# Stepwise changes to a nanobody against a VapC family toxin

The target was a type II toxin-antitoxin system VapC family toxin from Verrucomicrobiae.

Target sequence: MKVLVDSHIAVWWLDDPSRLSQRAREVIADPANEVFLSAATVWELGLKIAKGKLLMPVDFTDVLREDGFSDLPITVDHANASIHLPRHHGDPFDRLLIAQAIVDDLVLITRDAAMFEYELALLKG

Starting nanobody, numbered sequentially along the chain: EVQLVESGGGLVQAGGSLRLSCVASGIDVEDYGLAWYRQPPGNERDWVATIVDDDLRYADSVKGRFTVSRDNAKNTLYLQMNSLEPEDTATYYCWDHENKIWGQGTLVTVSS

Folding the sequences together gives this model.
Amino acid sequence: MKVLVDSHIAVWWLDDPSRLSQRAREVIADPANEVFLSAATVWELGLKIAKGKLLMPVDFTDVLREDGFSDLPITVDHANASIHLPRHHGDPFDRLLIAQAIVDDLVLITRDAAMFEYELALLKG
Amino acid sequence: EVQLVESGGGLVQAGGSLRLSCVASGIDVEDYGLAWYRQPPGNERDWVATIVDDDLRYADSVKGRFTVSRDNAKNTLYLQMNSLEPEDTATYYCWDHENKIWGQGTLVTVSS
């Protein structure tokens, strides 16, 4: 399956995978699955690190790539789709992730209940 | 095989109450993101309510009138609908986000 992780899922995978649900751990660890890391998530986490709100290595993207995560760039189609989303969630990073998952037909892994207000494929993280 | 079966719909007068049930099989309701949606006659499906762990979320149009809950022992999701209005008339669906599965729906008709 093709999955997209949100920022909390990515952080927990790096810091303490036991905080993830068993289902999420199994899906991310299975080499048969394609696990994507969005440019939106890299930007969001990078901003938090720069502000001192998140303690993480500055090379976290390379660590995730070594773990088998594939890059997911933000396209114009993703940005356009995010504009047309219902206003259940106001966070632009999360709106981009939802749009990417819909446009690219990915299962979004998250524990954020606000994401579950949208009609898309979600796995509880 | 995952199945969702809704029940509890019917005809009710404005101001009345109904409780909908969604019985799941093939999944455990406590482990999955389940939601209630509704489709008014001739309109698109609209999100109504979601429960993820202990976090409850509601559409603005139903907030304060509807309550979502689950009973893990019965593997059932509930929607308690109070102070019903004619615009609440719709077919109500249970939705499984991971498997992308809808139930068959249960019709709620609110008369004025």
């Amino acid at each position: 399956m093709k999955v997209l992780v949100d920022s909390h899922i990515a952080v927990w995978w790096l810091d303490d995978p036991s905080r993830l649900s068993q289902r999420a751990r199994e899906v991310i660890a299975d080499p048969a699955n394609e696990v994507f890391l969005s440019a939106a998530t890299v930007w969001e986490l990078g901003l938090k690190i720069a502000k001192g709100k998140l303690l993480m290595p500055v090379d976290f993207t390379d660590v995730l790539r070594e773990d088998g995560f594939s890059d997911l760039p933000i396209t114009v189609d993703h940005a356009n789709a995010s504009i047309h989303l219902p206003r259940h969630h106001g966070d632009p990073f999360d709106r981009l992730l939802i749009a990417q998952a819909i446009v690219d037909d990915l299962v979004l892994i998250t524990r954020d209940a606000a994401m579950f207000e949208y009609e898309l494929a979600l796995l509880k993280g | 095989e995952v199945q969702l079966v809704e029940s509890g719909g019917g005809l009710v007068q404005a101001g009345g109450s109904l409780r909908l049930s969604c019985v799941a099989s093939g999944i455990d309701v406590e482990d999955y993101g389940l939601a209630w949606y509704r489709q008014p006659p001739g309109n698109e499906r609209d999100w109504v309510a979601t429960i993820v762990d202990d976090d409850l979320r509601y559409a603005d149009s139903v907030k304060g009138r509807f309550t979502v809950s689950r009973d893990n022992a019965k593997n059932t999701l509930y929607l308690q609908m109070n102070s019903l209005e004619p615009e609440d008339t719709a077919t109500y669906y249970c939705w499984d986000h991971e498997n992308k599965i809808w139930g068959q729906g249960t019709l709620v008709t609110v008369s004025s």

Binding was never measured; all structures and outcomes here are computed predictions.

## Step 1. D53→E + R57→K + H97→W

In the binder's CDR2, D53 formed a salt bridge with target K124, while R57 paired with target E117 and lay against A113 and A114. H97, in CDR3, contacted target F116 and L122 and hydrogen-bonded to the backbone of F116, L120 and L122.

Predicted binding by this variant trailed far behind that of the starting design, which remained the working design. No reliable complex emerged. Both charges were conserved, so altered reach or tryptophan's bulk may have been responsible.

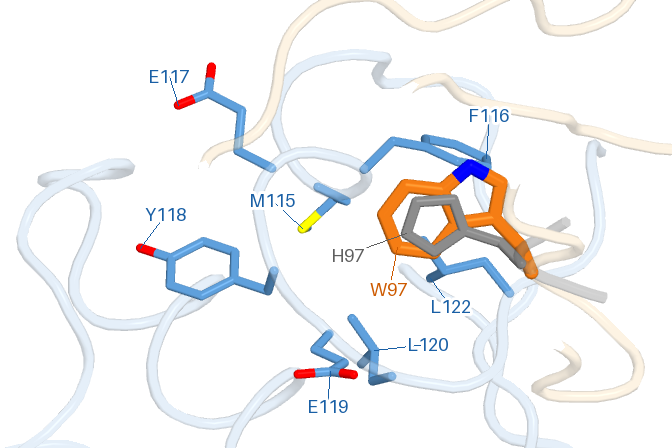
H97→W near target F116, L120 and L122, with the old side chain gray, the new one orange and target residues blue. The close-ups each come from a single predicted structure, whose polar contacts are dashed; the text follows the consensus of the predictions, so the two can differ.

## Step 2. E30→Y + G33→S + W95→N

In CDR1, E30 made a backbone hydrogen bond to target K124, and G33 grazed target F116. W95, in CDR3, rested against target E119.

Given these changes, modelled binding dropped sharply, and they were discarded. The binder could not be placed with confidence. Losing the broad tryptophan ring was one possible cause, though it was not tested alone.

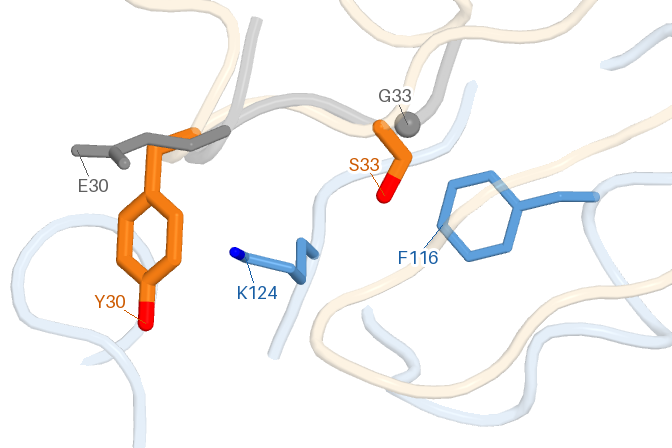
G33→S and E30→Y with target F116 and K124.

## Step 3. H97→F

The binder's H97 combined packing on target F116 and L122 with hydrogen bonds to the target backbone.

This change decreased the predicted affinity and was not kept. F97 preserved the packing and the main-chain bond to L122, but the bonds to F116 and L120 disappeared, as did binder V52's contact with target A113. Phenylalanine has no ring nitrogens for hydrogen bonding, and in this setting nothing appeared to make up for their loss.

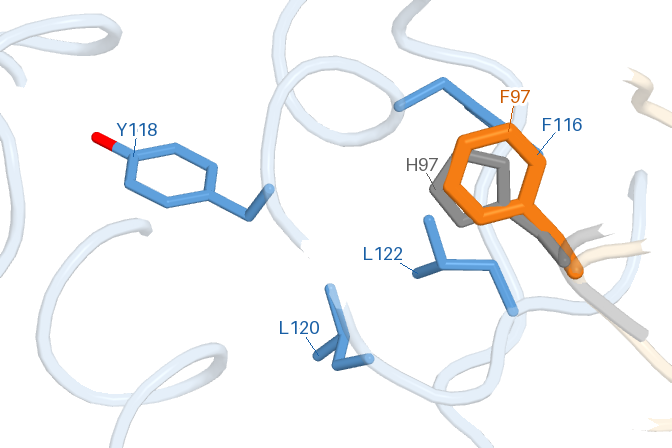
H97→F among target F116, Y118, L120 and L122.

## Step 4. E30→S + R57→A + H97→F

Binder E30 bonded to target K124 through the backbone, R57 formed the salt bridge to target E117, and H97 sat against target F116 and L122.

The takeaway was that computed binding deteriorated badly, leaving the working design unchanged. No dependable pose was found. The result was worse than with H97→F alone, plausibly because alanine also removed arginine's charge and packing, although E30→S may have contributed.

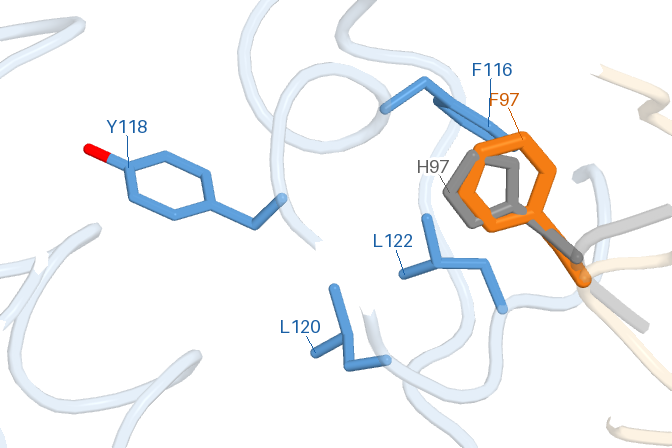
H97→F beside target F116, L120 and L122.

## Step 5. D55→E

D55, in the binder's CDR2, leaned on target A113.

Our calculations indicated that the change was roughly neutral toward complex formation, so D55 stayed. E55 touched the same alanine, and the longer acid apparently found no additional partner.

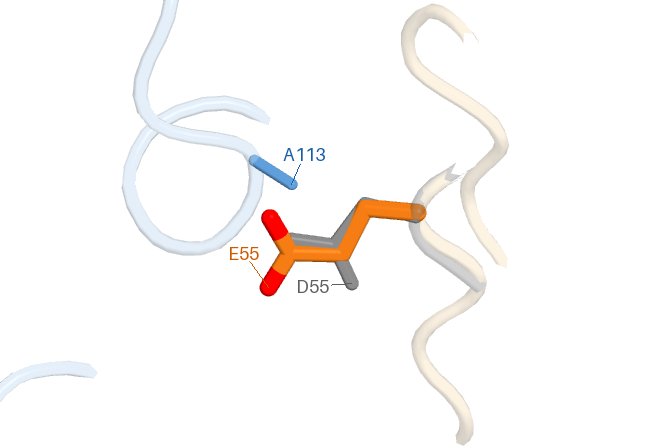
D55→E next to target A113.

## Step 6. V29→I + G33→P + K100→R

In CDR1, V29 had no persistent target contact and G33 only skimmed target F116. K100, in CDR3, lay against target A121.

Predicted binding by this variant surpassed that of the working design, and all three changes were carried forward. I29 still made no lasting contact, but P33 packed on target F116 and K124. R100 kept A121 and added a salt bridge to target D105. Proline probably filled space left empty by glycine, and arginine's broad charged tip could reach the acid, but their contributions were not separated.

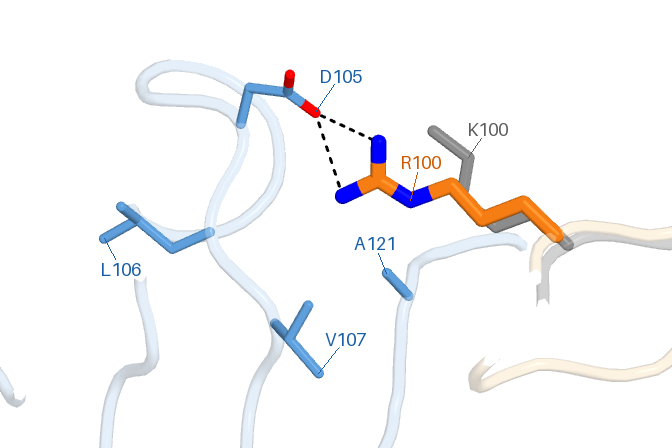
K100→R with target D105, L106, V107 and A121.

## Step 7. D31→E + Y32→F + H97→F

The CDR1 residues D31 and Y32 only brushed target K124 and R23, respectively. H97 still packed on target F116 and L122 and bonded to the nearby backbone.

With these changes, modelled binding rose, and the variant became the working design. E31 remained marginal, F32 settled against R23, and F97 again gave up the bonds to F116 and L120. Since H97→F alone had been unfavorable, either the accompanying changes outweighed its cost or those from step 6 had altered its surroundings.

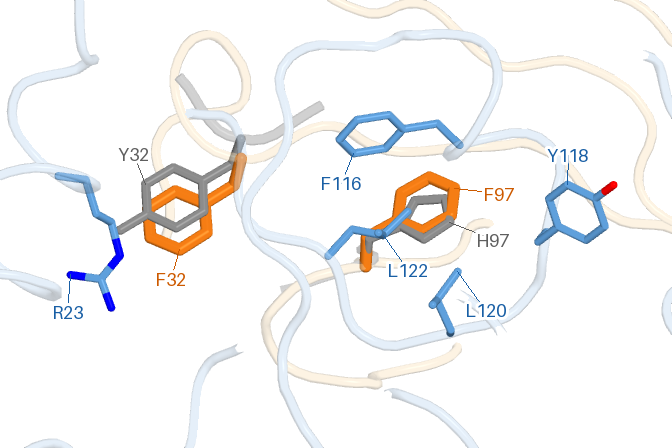
H97→F and Y32→F with target R23, F116, L120 and L122.

## Step 8. P33→V

The binder's P33 nestled against target F116 and K124.

The change left predicted affinity about the same, and proline was retained. V33 contacted the same residues, suggesting that a compact nonpolar side chain mattered more here than proline's rigidity.

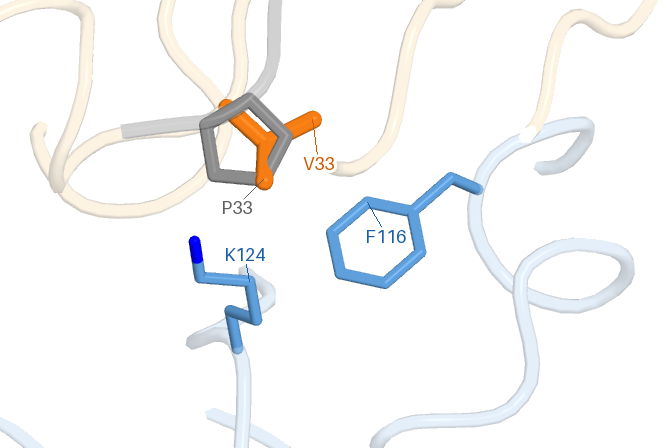
P33→V beside target F116 and K124.

## Step 9. T50→Y + D53→E + R100→K

T50, in CDR2, touched target F116 and hydrogen-bonded to its backbone. Binder D53 paired with target K124, while R100 paired with target D105 and contacted A121.

Here, computed binding deteriorated severely, and the changes were dropped. The model gave no trustworthy arrangement. Tyrosine may have crowded F116, and lysine had not bridged to D105 earlier. D53→E had also appeared in step 1, but never alone.

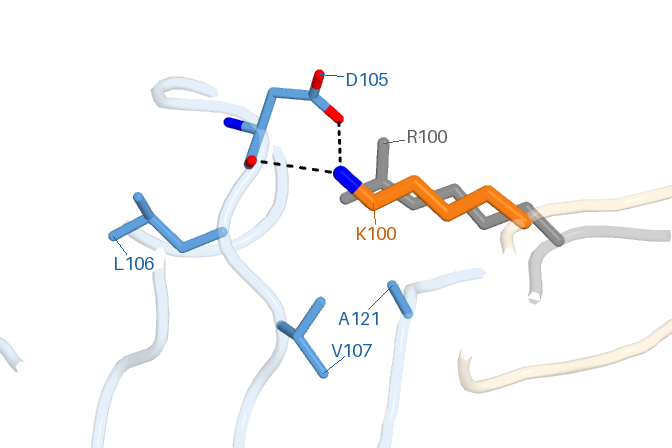
R100→K near target D105 and A121.

## Step 10. T50→N + D53→F + F97→I

Binder T50 and F97 both packed on target F116, with F97 also meeting L122. D53 lay against target K124 and paired with its charge.

Our calculations indicated that this combination strongly disfavored complex formation, and it was set aside. The binder's position was unresolved. Phenylalanine could not have maintained the salt bridge, but reshaping the side chains around F116 might have mattered as much.

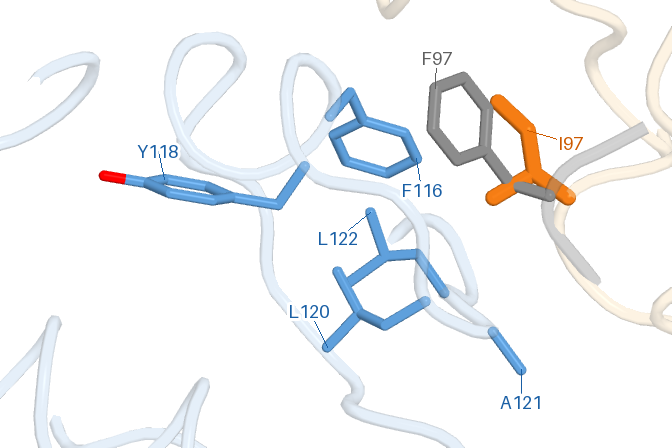
F97→I among target F116, L120, A121 and L122.

## Step 11. F97→P

The binder's F97 rested on target F116 and L122 and shared a main-chain hydrogen bond with L122.

Predicted binding by the proline variant exceeded that of the working design, which it replaced. P97 kept those contacts, presumably bonding through its carbonyl because proline lacks a backbone NH. Binder F32 slipped away from target R23. With nothing added, the contacts did not explain the gain; proline may have stiffened CDR3 in a suitable shape.

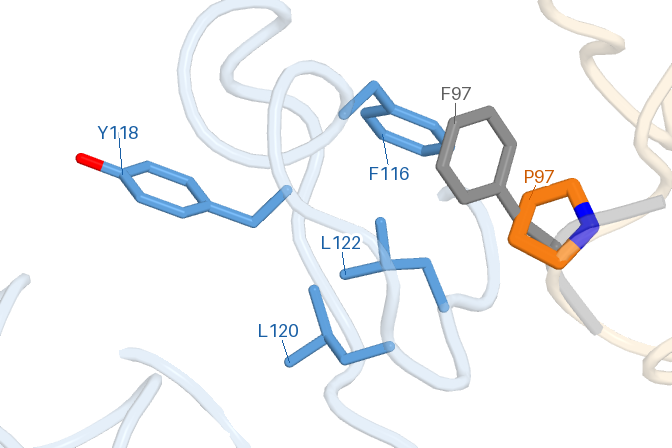
F97→P with target F116, Y118, L120 and L122.

## Step 12. E98→Q

E98, in CDR3, formed a salt bridge with target R23, packed on L123 and bonded backbone to backbone with L122.

Given this change, modelled binding dropped, so E98 stayed. Q98 kept the L122 and L123 contacts and bonded to the backbone of target K124, but lost the salt bridge. Binder E31 took over E30's backbone bond to K124, and V52 lost contact with that lysine. As glutamine is nearly the same size as glutamate, the missing charge was the likeliest cause.

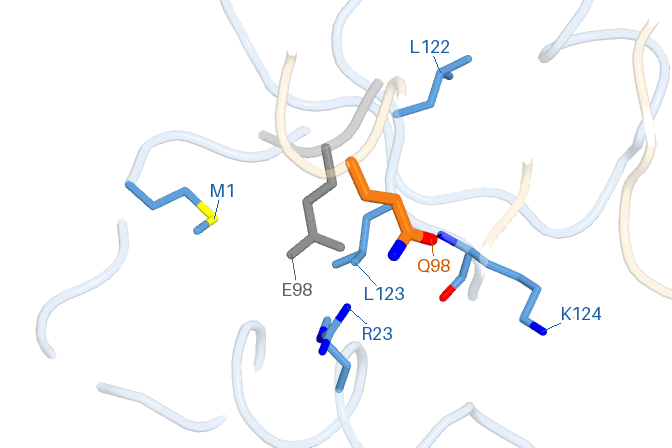
E98→Q with target R23, L122, L123 and K124.

## Step 13. E31→L + F32→L + V52→F

Binder E31 and F32 made only glancing contact with target K124 and R23, respectively. V52, in CDR2, fitted against target A113, F116 and K124.

These changes greatly decreased the predicted affinity and were not adopted. Neither leucine held a steady target contact. F52 kept valine's partners and reached target R111, but binder E30 and P33 lost their contacts with K124. The larger ring may have pushed CDR1 away, although the leucines could also have shifted that loop.

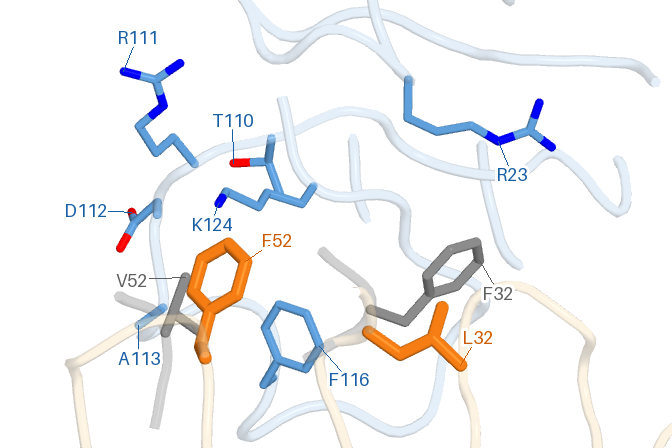
V52→F and F32→L with target R23, R111, A113, F116 and K124.

## Step 14. F32→Q + P97→E + R100→L

Binder F32 lay just within reach of target R23, P97 packed on target F116 and L122, and R100 paired with target D105.

The takeaway was a steep loss of computed binding, and the working design stood. No convincing pose resulted. Glutamate would have put a charge against nonpolar side chains and leucine could not pair with D105; either might have been costly.

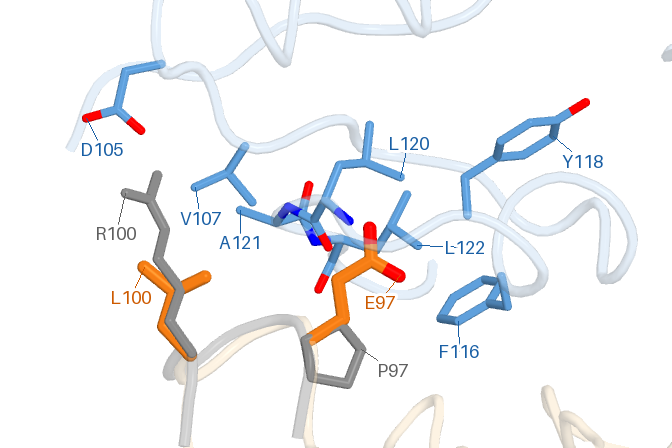
R100→L and P97→E near target D105, F116, A121 and L122, with the variant laid onto the earlier design's pose.

## Step 15. V52→G + R57→Y + P97→K

Binder V52 and P97 both touched target F116, while R57 ran past target A113 and A114 to pair with E117.

Our calculations indicated that these changes heavily disfavored complex formation, and none was kept. The placement was too uncertain to assign contacts. Stripping valine's packing, removing arginine's charge and setting lysine against a nonpolar patch were all plausible causes.

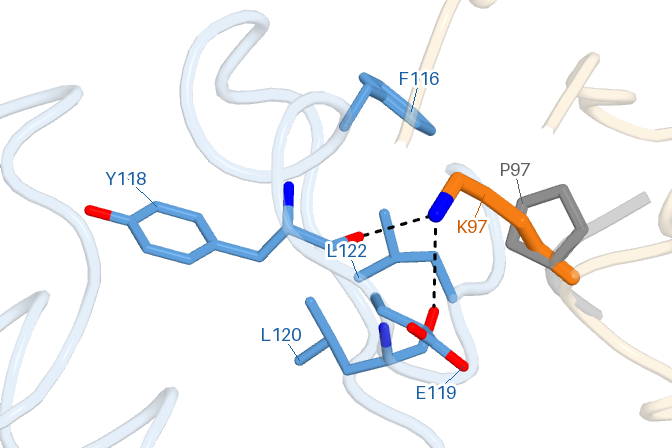
P97→K near target F116, L120 and L122.

## Step 16. P33→S + D55→G + R100→S

Binder P33 contacted target F116 and K124, D55 touched target A113, and R100 engaged target D105 and A121.

Predicted binding by this variant fell far short of that of the working design, which was retained. No well-defined complex formed. The smaller replacements probably sacrificed packing along with the D105 salt bridge, and may have loosened the loops.

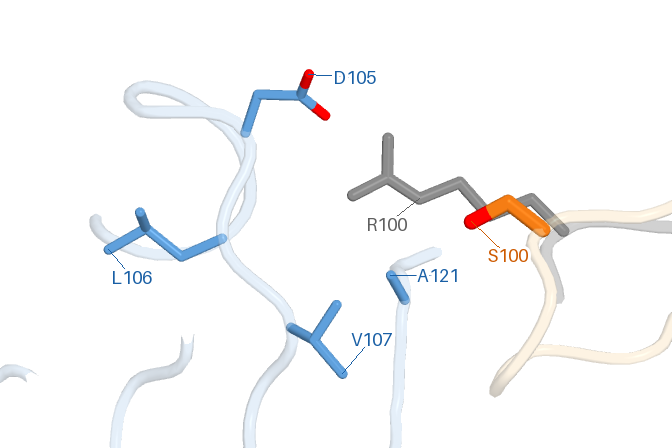
R100→S with target D105, V107 and A121.

## Step 17. E31→D + D53→N + D55→N

Binder E31 brushed target K124, D53 held the salt bridge to it, and D55 rested on target A113.

With these changes, modelled binding dropped steeply, and they were rejected. N53 made only a hydrogen bond to K124, N55 still touched A113, and D31 took over E30's backbone bond to K124. Framework R45 of the binder gained a salt bridge to target E119. That apparently did not compensate for neutralizing the CDR2 acids, although no change was isolated.

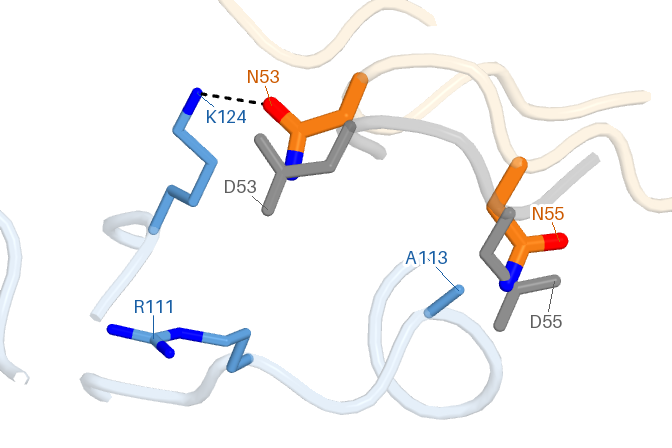
D53→N and D55→N with target R111, A113 and K124.

## The final design

The best design came from step 11 and differed from the start by V29→I + D31→E + Y32→F + G33→P + H97→P + K100→R. Its predicted binding was far better than the starting nanobody's, and its interface was modelled with moderate confidence.

Final sequence: EVQLVESGGGLVQAGGSLRLSCVASGIDIEEFPLAWYRQPPGNERDWVATIVDDDLRYADSVKGRFTVSRDNAKNTLYLQMNSLEPEDTATYYCWDPENRIWGQGTLVTVSS

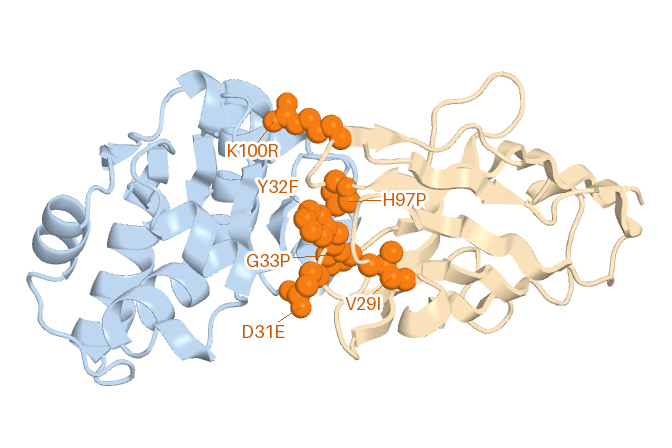
The whole final complex, with the target pale blue, the binder pale orange and side chains that differ from the start as orange spheres.

## What the predictions favored

The interface centered on the target's C-terminal stretch, from A113 to K124. Around target F116 and L122, the predictions favored compact binder side chains: proline or valine at 33, T50, V52 and proline at 97. The backbones of binder residues 97 and 98 paired with target L122, while framework Y37, W47 and W102 covered target E117 to E119.

Around this core, the predictions favored complementary charges: binder D53 with target K124, R57 with E117, E98 with R23 and R100 with D105. Only E98 was tested alone. Binder position 55 accepted either acid.

The changes to avoid appeared to be neutralizing those pairs, placing large aromatics at binder position 50 or 52, and putting a charge at 97, though most of this evidence came from combined changes.